User: The target is a bacterial plasmid maintenance system killer protein.

Target sequence: MIKNFKDKETERLFKTGISKKLPSHIIKTAIRKLDMLDAAYEIKDLEIPPGNRLERLKGNLKEYYSIRINDQYRIIFKFEQGNAYDVQIIDYHK

Starting nanobody, numbered sequentially along the chain: QVQLVESGGGLVQAGGSLRLSCTASGRDFDDYDFAWFRQAPGKERDRVSAIRSDGDRTWYHDSVKGRFTISRDNAKNTVYLQMNSLKPEDTAVYYCAARRRKSGYLGRSFTYWGQGTQVTVSS

Folding the sequences together gives this model.
């Protein structure tokens, strides 16, 4: 389950369903993906659906995983013992 | 709208066993996910085991894996935690918690809690 967030906007979205700073077109998908993260028991649960594109990040974020919202936005997080930490929606321009 | 009542806590020697029960009153027991949490003095409340509403998927914290077994009996509206090979480190108040998988679309946190039952493991 989600234990904490890296930023206030991601936290507000998860707790209230409202964000004024995130693009309106990603809100429904972002909420659905956060719910999947909160419900996960193990990291492998997030391999399904395949559209999550679960991956381990590299570099200074090598302790983080990501799941895809769309081509531009991802949710990044640490995952340990059935809990998610430092949860953040990021602009992953690639 | 579910009420949870835990039972089966007590004092036990290290290496001993206890079985906790959580009886749910209310409707739609089959639609709830359940978990056991524990809280030792001065510590945060931590999830030690969970069981999904679909009946077969379980989860265990590594500190209890192989020693604790969660189960549910839908006919009795009851969730169990079988605790074997108990250690002094298992001493805590144990809470049963529930969340409805089909209710609430925001923050699917556990919203229903029992009063807790004390488990004390003496060395």
């Amino acid at each position: 389950m989600i234990k904490n967030f890296k930023d206030k906007e991601t936290e507000r979205l998860f707790k209230t369903g409202i964000s004024k700073k995130l693009p309106s077109h990603i809100i429904k998908t972002a909420i659905r993906k956060l719910d999947m993260l909160d419900a996960a028991y193990e990291i492998k649960d997030l391999e399904i659906p395949p559209g999550n594109r679960l991956e381990r990040l590299k570099g200074n974020l090598k302790e983080y995983y990501s799941i895809r919202i769309n081509d531009q936005y991802r949710i990044i997080f640490k995952f340990e013992q059935g809990n998610a930490y430092d949860v953040q929606i990021i602009d992953y321009h690639k | 709208q579910v009420q949870l009542v835990e039972s089966g806590g007590g004092l036990v020697q290290a290496g001993g066993s206890l079985r906790l029960s959580c009886t749910a009153s209310g409707r739609d027991f089959d639609d709830y996910d359940f978990a056991w949490f524990r809280q030792a003095p001065g510590k945060e409340r931590d999830r030690v085991s969970a069981i999904r509403s679909d009946g077969d998927r379980t989860w265990y914290h590594d500190s209890v894996k192989g020693r604790f077994t969660i189960s549910r009996d839908n006919a009795k509206n009851t969730v169990y935690l079988q605790m074997n090979s108990l250690k002094p480190e298992d001493t805590a108040v144990y809470y049963c918690a529930a969340r409805r998988r089909k209710s609430g679309y925001l923050g699917r946190s556990f919203t229903y809690w029992g009063q807790g039952t004390q488990v004390t493991v003496s060395s």

All structures and binding effects here are computational predictions, with no experimental measurements behind them.

What happens with Arg57→Ala in the nanobody's CDR2 and Phe110→Tyr in its CDR3?

Advisor: This variant scores below the starting design, which stays the parent. Arg57 lies against the target's Tyr41 and forms salt bridges with Glu42 and Asp45, while Phe110 touches the target's Met1. The variant has no reliable pose, but alanine cannot pair with those acids, a plausible cost.

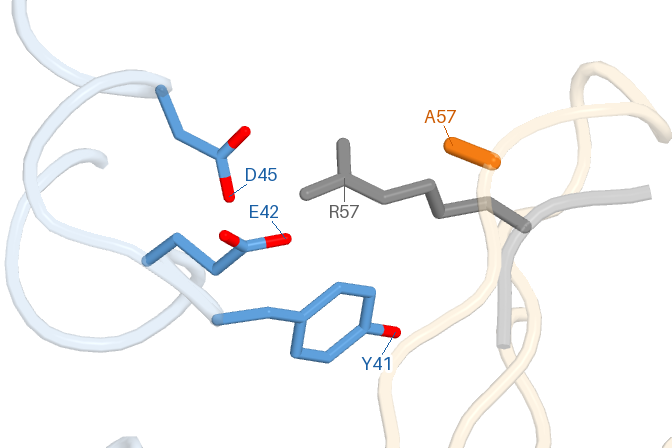
Arg57→Ala near Tyr41, Glu42 and Asp45, with the old side chain gray, the new one orange and target residues blue. Only one of the repeated predictions is pictured each time, with dashes for its possible hydrogen bonds; only those that persist from model to model count as bonds in the text.

User: And Arg57→Lys with Leu106→Gly and Phe110→Tyr in CDR3?

Advisor: It scores above the parent and replaces it. Lysine keeps the positive charge and the contacts with the target's Tyr41 and Asp45, though not Glu42. Tyr110 still meets the target's Met1, and position 106 makes no lasting contact either way. These contacts don't explain the gain.

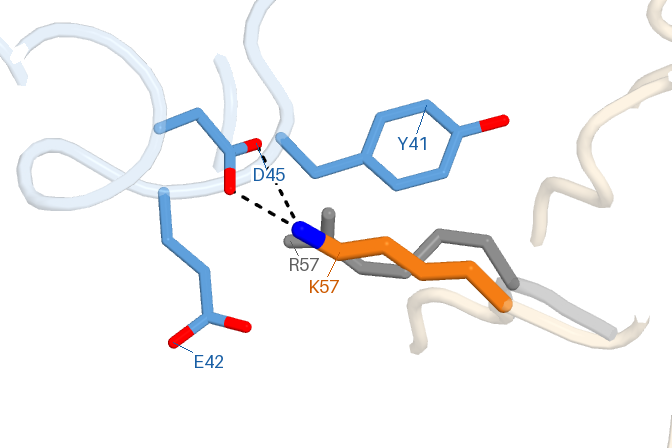
Arg57→Lys beside the target's Tyr41, Glu42 and Asp45.

User: What about Arg101→Leu and Ser109→Gly, both in CDR3?

Advisor: The variant scores level with the parent, which stays. Neither residue at 101 engages the target, and position 109 only grazes it. Elsewhere, new bonds to the target's Glu42 and Asp35 may offset lost packing on Gln81 and Met1.

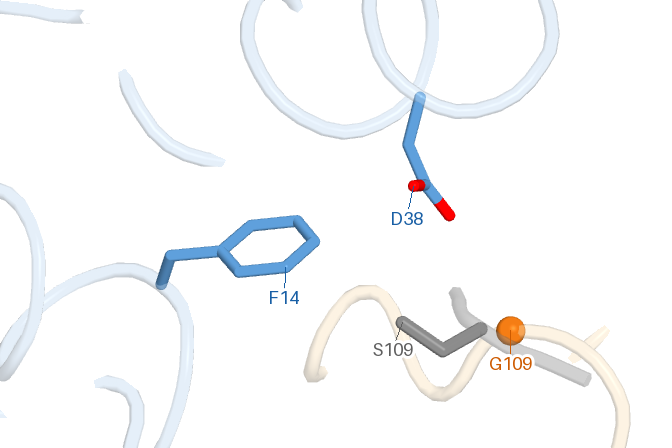
Ser109→Gly near the target's Phe14 and Asp38.

User: Trp59→Val in CDR2, with Arg108→Asn and Ser109→Ala in CDR3?

Advisor: That scores far below the parent, with no dependable pose. Trp59 spans the target's loop residues Tyr41, Gln81 and Gly82, a surface valine is probably too small to cover. Arg108's bonds to the target's Asp35 and Phe14 backbone may also be missed.

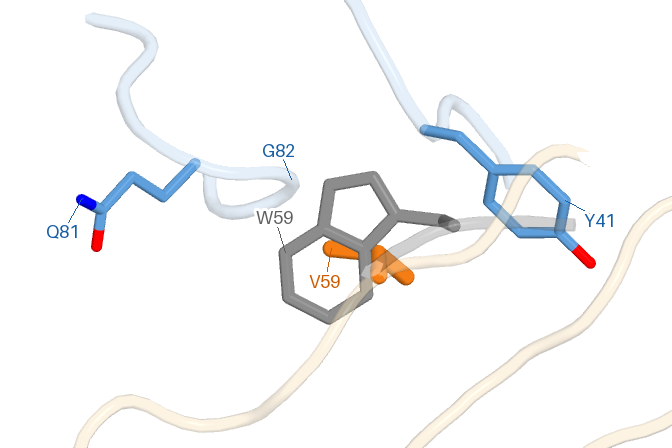
Trp59→Val by the target's Tyr41, Gln81 and Gly82.

User: How do Lys57→Arg, Trp59→Arg and CDR3's Tyr105→Ser fare?

Advisor: Together they score far below the parent, and their placement is uncertain. Arg57 is tolerated in the starting design and Tyr105 has no stable contact here, so suspicion falls on trading Trp59's flat ring for a flexible, charged chain.

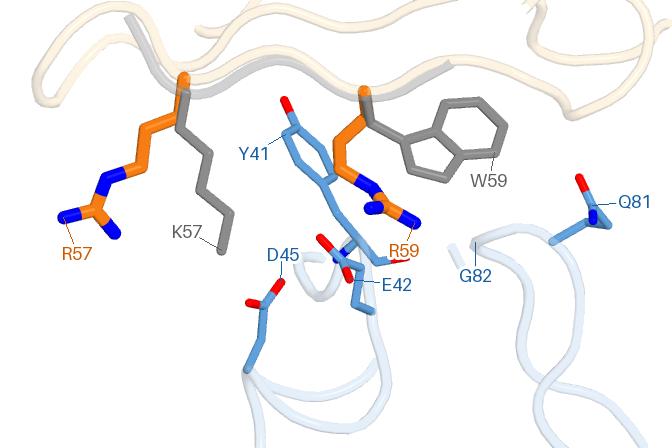
Trp59→Arg and Lys57→Arg overlaid on the parent's pose, near the target's Tyr41, Asp45 and Gln81.

User: Suppose Ala50→Tyr in CDR2 joins Trp59→Ser and CDR3's Arg99→Tyr?

Advisor: The variant scores far below the parent and finds no convincing pose. Ala50 sits against the target's Tyr41, where a ring might crowd it. Trp59's broad surface also goes, as does the charge that pairs Arg99 with the target's Asp38.

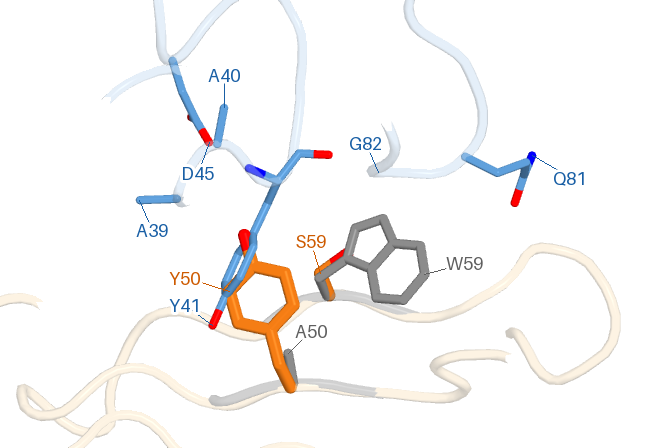
Trp59→Ser and Ala50→Tyr on the parent's pose, around the target's Tyr41 and Gln81.

User: What about Ile51→Leu and Trp59→Gln in CDR2?

Advisor: This pair scores far below the parent, without a trustworthy pose. Ile51 only brushes the target's Tyr41 and leucine is chemically similar, so losing tryptophan is the likelier cause, though it isn't isolated.

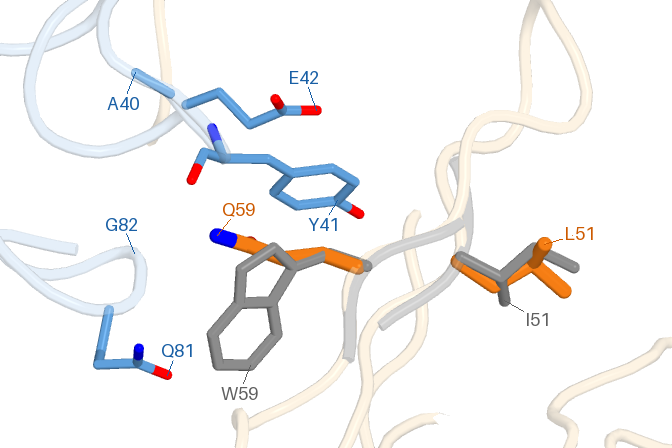
Trp59→Gln and Ile51→Leu on the parent's pose, near the target's Tyr41, Gln81 and Gly82.

User: And Ile51→Val, Lys57→Pro, Arg108→Ser and Ser109→Asp?

Advisor: They score below the parent, with the pose unresolved. The charges that pair Lys57 with the target's Asp45 and Arg108 with its Asp35 disappear, and an acid arrives near its Asp38. All could suit this acidic surface poorly.

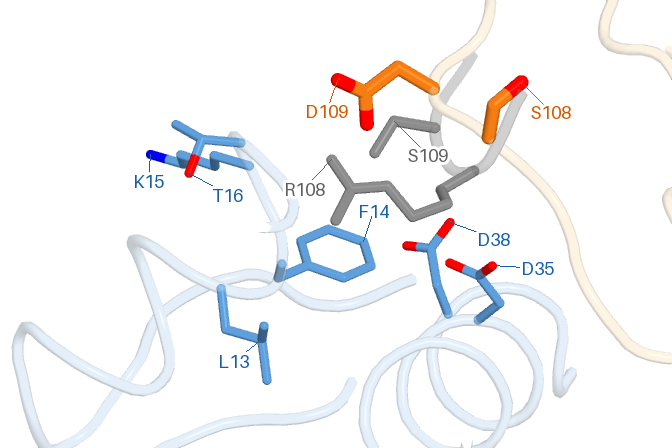
Arg108→Ser and Ser109→Asp near the target's Phe14, Asp35 and Asp38.

User: What of Ala50→Val and Thr58→Ile in CDR2, plus Arg99→Lys and Arg108→Leu?

Advisor: The result scores far below the parent, and no pose is dependable. Branched side chains may crowd the target's Tyr41, lysine may not reproduce Arg99's pairing with its Asp38, and leucine cannot form a salt bridge with its Asp35. The effects can't be separated.

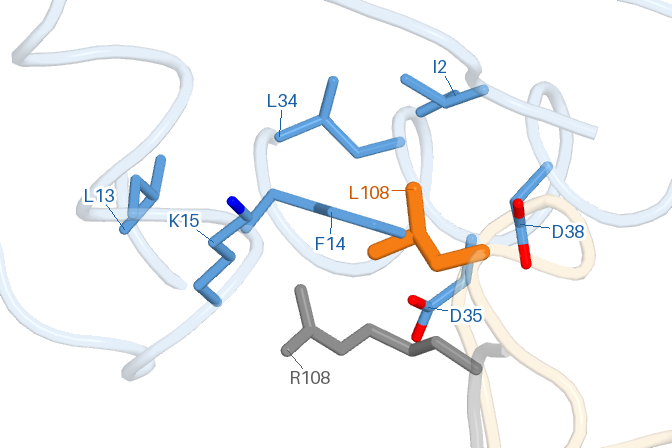
Arg108→Leu on the parent's pose, near the target's Phe14 and Asp35.

User: How about Arg101→Leu with Ser103→Gly in CDR3?

Advisor: This scores above the parent and becomes the new one. Neither old residue holds a target contact. Now Leu101 grazes the target's Ala39, and the unchanged Ser109 hydrogen-bonds to its Asp38. Gly103 makes no lasting contact, but its flexibility may help the loop settle.

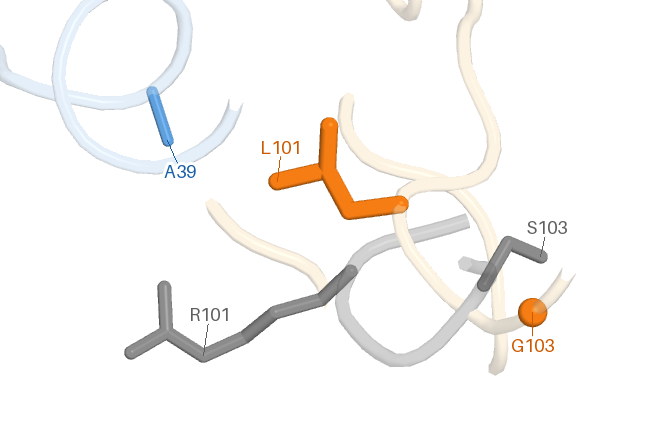
Arg101→Leu and Ser103→Gly, with the target's Ala39.

User: Then Ser109→Leu and Tyr110→Met?

Advisor: The variant scores below the parent. Leu109 rests on the target's Asp35 but gives up serine's hydrogen bonds to Asp38. Met110 loses tyrosine's contact with the target's Met1, suggesting that a ring fits better there.

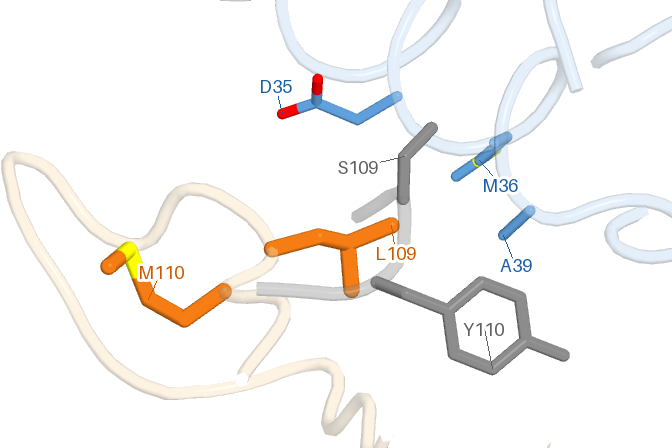
Ser109→Leu and Tyr110→Met near the target's Asp35, Met36 and Ala39, with the parent overlaid on the new pose.

User: What do Leu101→Phe, Tyr105→Leu and Gly107→Pro do in CDR3?

Advisor: They score far below the parent. Phe101 presses on the target's Ala39, but Leu105 loses tyrosine's contact with its Ile31, and some contacts with its Gln81 and Asp38 vanish. Pro107 stays clear of the target, though its rigid ring may distort the loop.

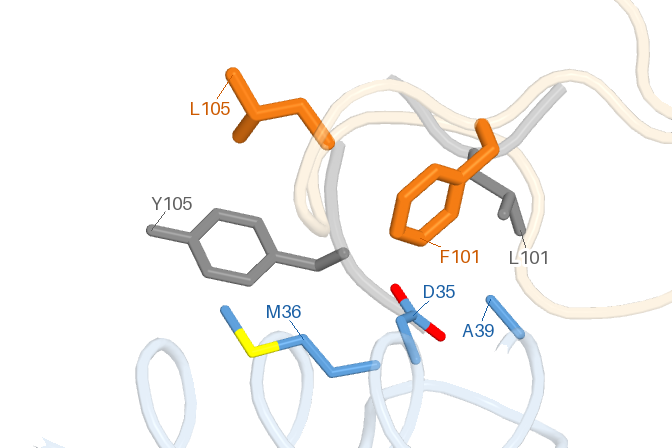
Tyr105→Leu and Leu101→Phe near the target's Asp35, Met36 and Ala39, with the parent overlaid on the new pose.

User: And Asp31→Leu and Asp33→Glu in CDR1, with Gly106→Pro and Ser109→Gly?

Advisor: These score about even with the parent, which stays. The longer Glu33 reaches the target's Tyr41, packing against it and hydrogen-bonding, while Pro106 skims its Phe14. Gly109 loses the bonds to the target's Asp38, perhaps cancelling those gains. Position 31 remains uninvolved.

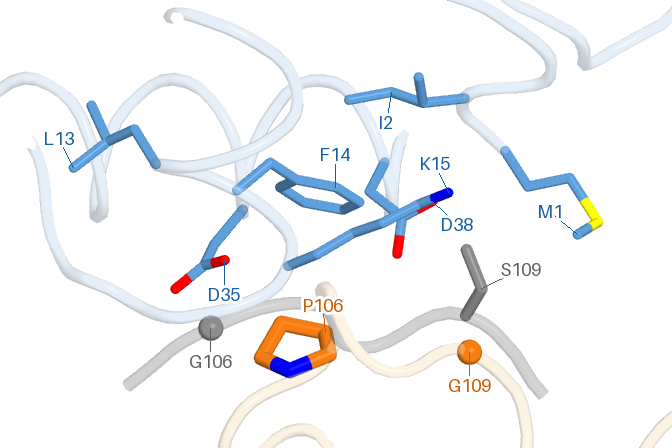
Ser109→Gly and Gly106→Pro near the target's Phe14 and Asp38.

User: What about Lys57→Asn, Arg99→Thr, Tyr105→His and Gly107→Ser?

Advisor: That combination scores far below the parent and has no reliable placement. Short neutral side chains replace Lys57, which pairs with the target's Asp45, and Arg99, which bonds to its Asp38 backbone. Those losses may matter, as may altering Tyr105 against the target's Ile31.

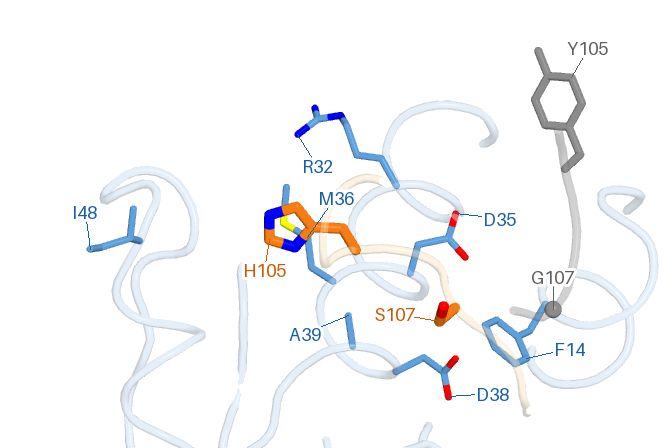
Tyr105→His and Gly107→Ser on the parent's pose, near the target's Phe14, Arg32 and Asp35.

User: Thr58→Gln together with Tyr110→Gln?

Advisor: The pair scores below the parent. Thr58's light touch on the target's Tyr41 and Tyr110's packing on its Met1 both go, and the nanobody shifts. Despite new bonds elsewhere, Ser109 leaves the target's Asp38, and Lys57 nears its Lys44, where like charges probably repel.

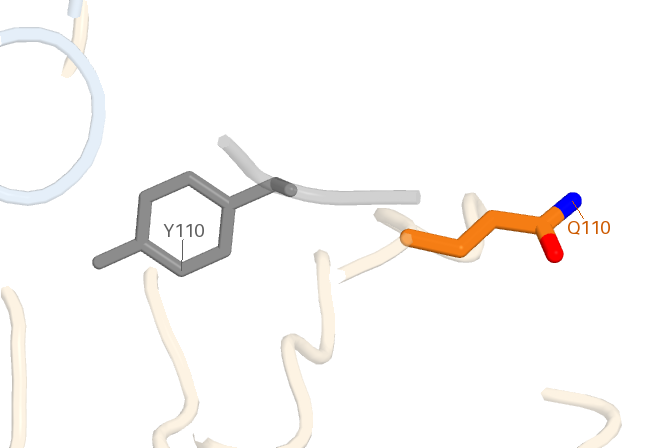
Tyr110→Gln, with the parent overlaid on the new pose and no target residue close enough to draw.

User: How about Asp33→Glu, CDR2's Asp56→Ser, and CDR3's Lys102→Tyr and Thr111→Asn?

Advisor: This variant scores above the parent and takes its place. None of the old residues has a stable contact. Glu33 again engages the target's Tyr41, Tyr102 lies against its helical Asp35, and Arg52 bonds to its Ala39 backbone. These gains seem to outweigh Ser109's lost bonds to the target's Asp38. Ser56 and Asn111 add no lasting contacts.

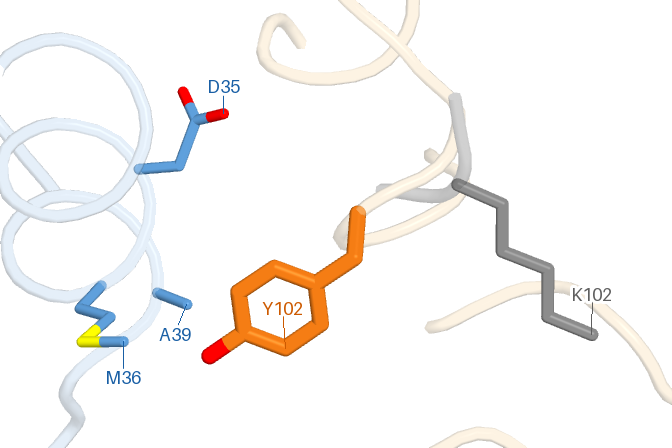
Lys102→Tyr beside the target's Asp35, Met36 and Ala39.

User: And Lys57→Trp with Tyr105→Leu?

Advisor: They score far below the parent. Trp57 still meets the target's Tyr41 but cannot keep lysine's salt bridges to Glu42 and Asp45, suggesting that packing alone is insufficient. Leu105 loses tyrosine's contact with the target's Thr16, and the nanobody's Arg52 and Tyr102 also lose contacts.

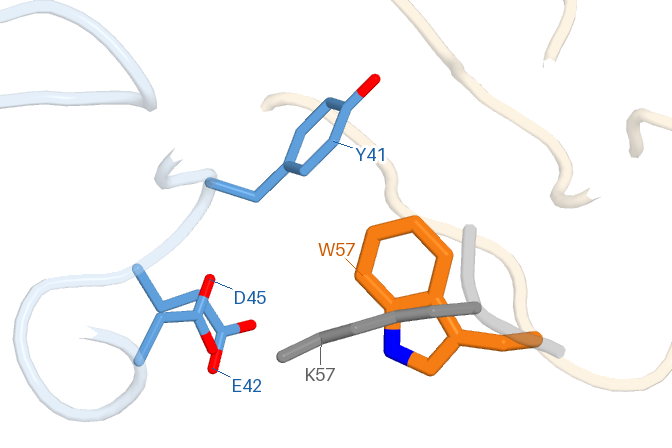
Lys57→Trp by the target's Tyr41, Glu42 and Asp45.

User: What happens with Ala50→His, Arg52→Val and Lys57→Phe in CDR2?

Advisor: The variant scores far below the parent, with no credible pose. All the old residues flank the target's Tyr41. Histidine may crowd it, valine lacks arginine's reach toward the target's Ala39 backbone, and phenylalanine offers no charge to the nearby acids.

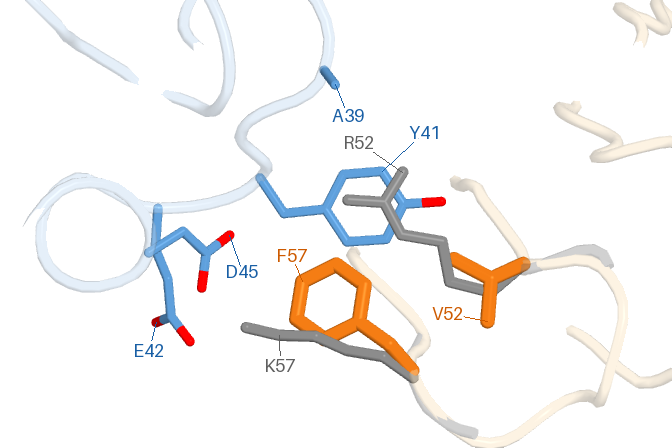
Lys57→Phe and Arg52→Val on the parent's pose, near the target's Ala39, Tyr41, Glu42 and Asp45.

User: What about Asp31→Glu and Gly106→Arg?

Advisor: This scores above the parent and succeeds it. Where glycine has no stable contact, Arg106 stretches along the target's Phe14, Lys15 and Thr16 and forms a salt bridge with Asp35. Ser109 gains contact with the target's Met1, while Tyr105 and Arg108 give up some packing. Glu31 stays uninvolved, so arginine is the likelier contributor.

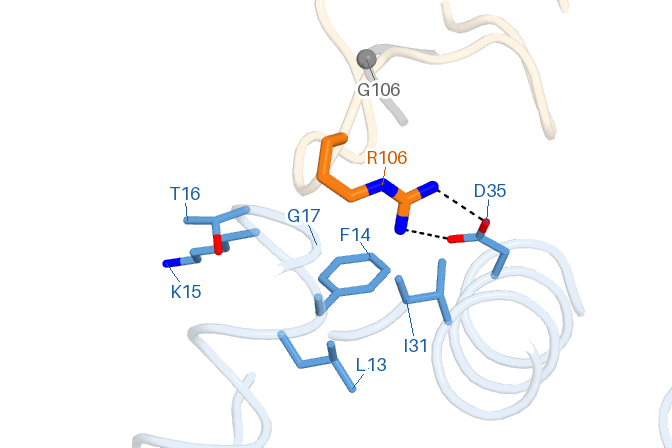
Gly106→Arg among the target's Phe14, Lys15, Thr16 and Asp35.

User: Which design is best overall?

Advisor: That last variant, which scores far above the start and has a confidently predicted interface. It carries Asp31→Glu, Asp33→Glu, Asp56→Ser, Arg57→Lys, Arg101→Leu, Lys102→Tyr, Ser103→Gly, Leu106→Arg, Phe110→Tyr and Thr111→Asn.

Final sequence: QVQLVESGGGLVQAGGSLRLSCTASGRDFDEYEFAWFRQAPGKERDRVSAIRSDGSKTWYHDSVKGRFTISRDNAKNTVYLQMNSLKPEDTAVYYCAARRLYGGYRGRSYNYWGQGTQVTVSS

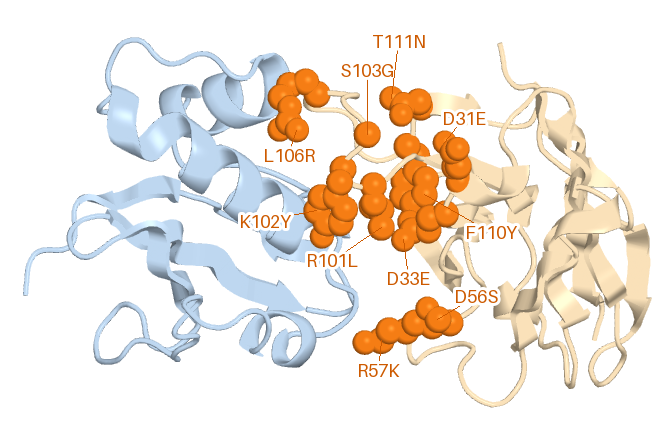
The final complex, with the target pale blue, the nanobody pale orange and side chains that differ from the start as orange spheres.

User: What does this target want from a binder?

Advisor: The predictions favor enclosing the target's Tyr41 with the nanobody's broad Trp59, small Ala50, long Arg52 and hydrogen-bonding Glu33. They also favor positive charges facing the target's acids: binder position 57 toward Glu42 and Asp45, Arg99 toward Asp38, and Arg106 toward Asp35.

The nanobody's Leu101 and Tyr102 add packing on the target's Ala39 and Asp35, and an aromatic residue at 110 suits its Met1. In the framework, Phe37 and Arg47 also meet the target's Met1, while His61 and Asp62 hold its Gln81.

The predictions argue against replacing Trp59, enlarging Ala50, removing the charge at 57, or losing the rings at 105 and 110. Since replacements always come in groups, each of these preferences remains an inference.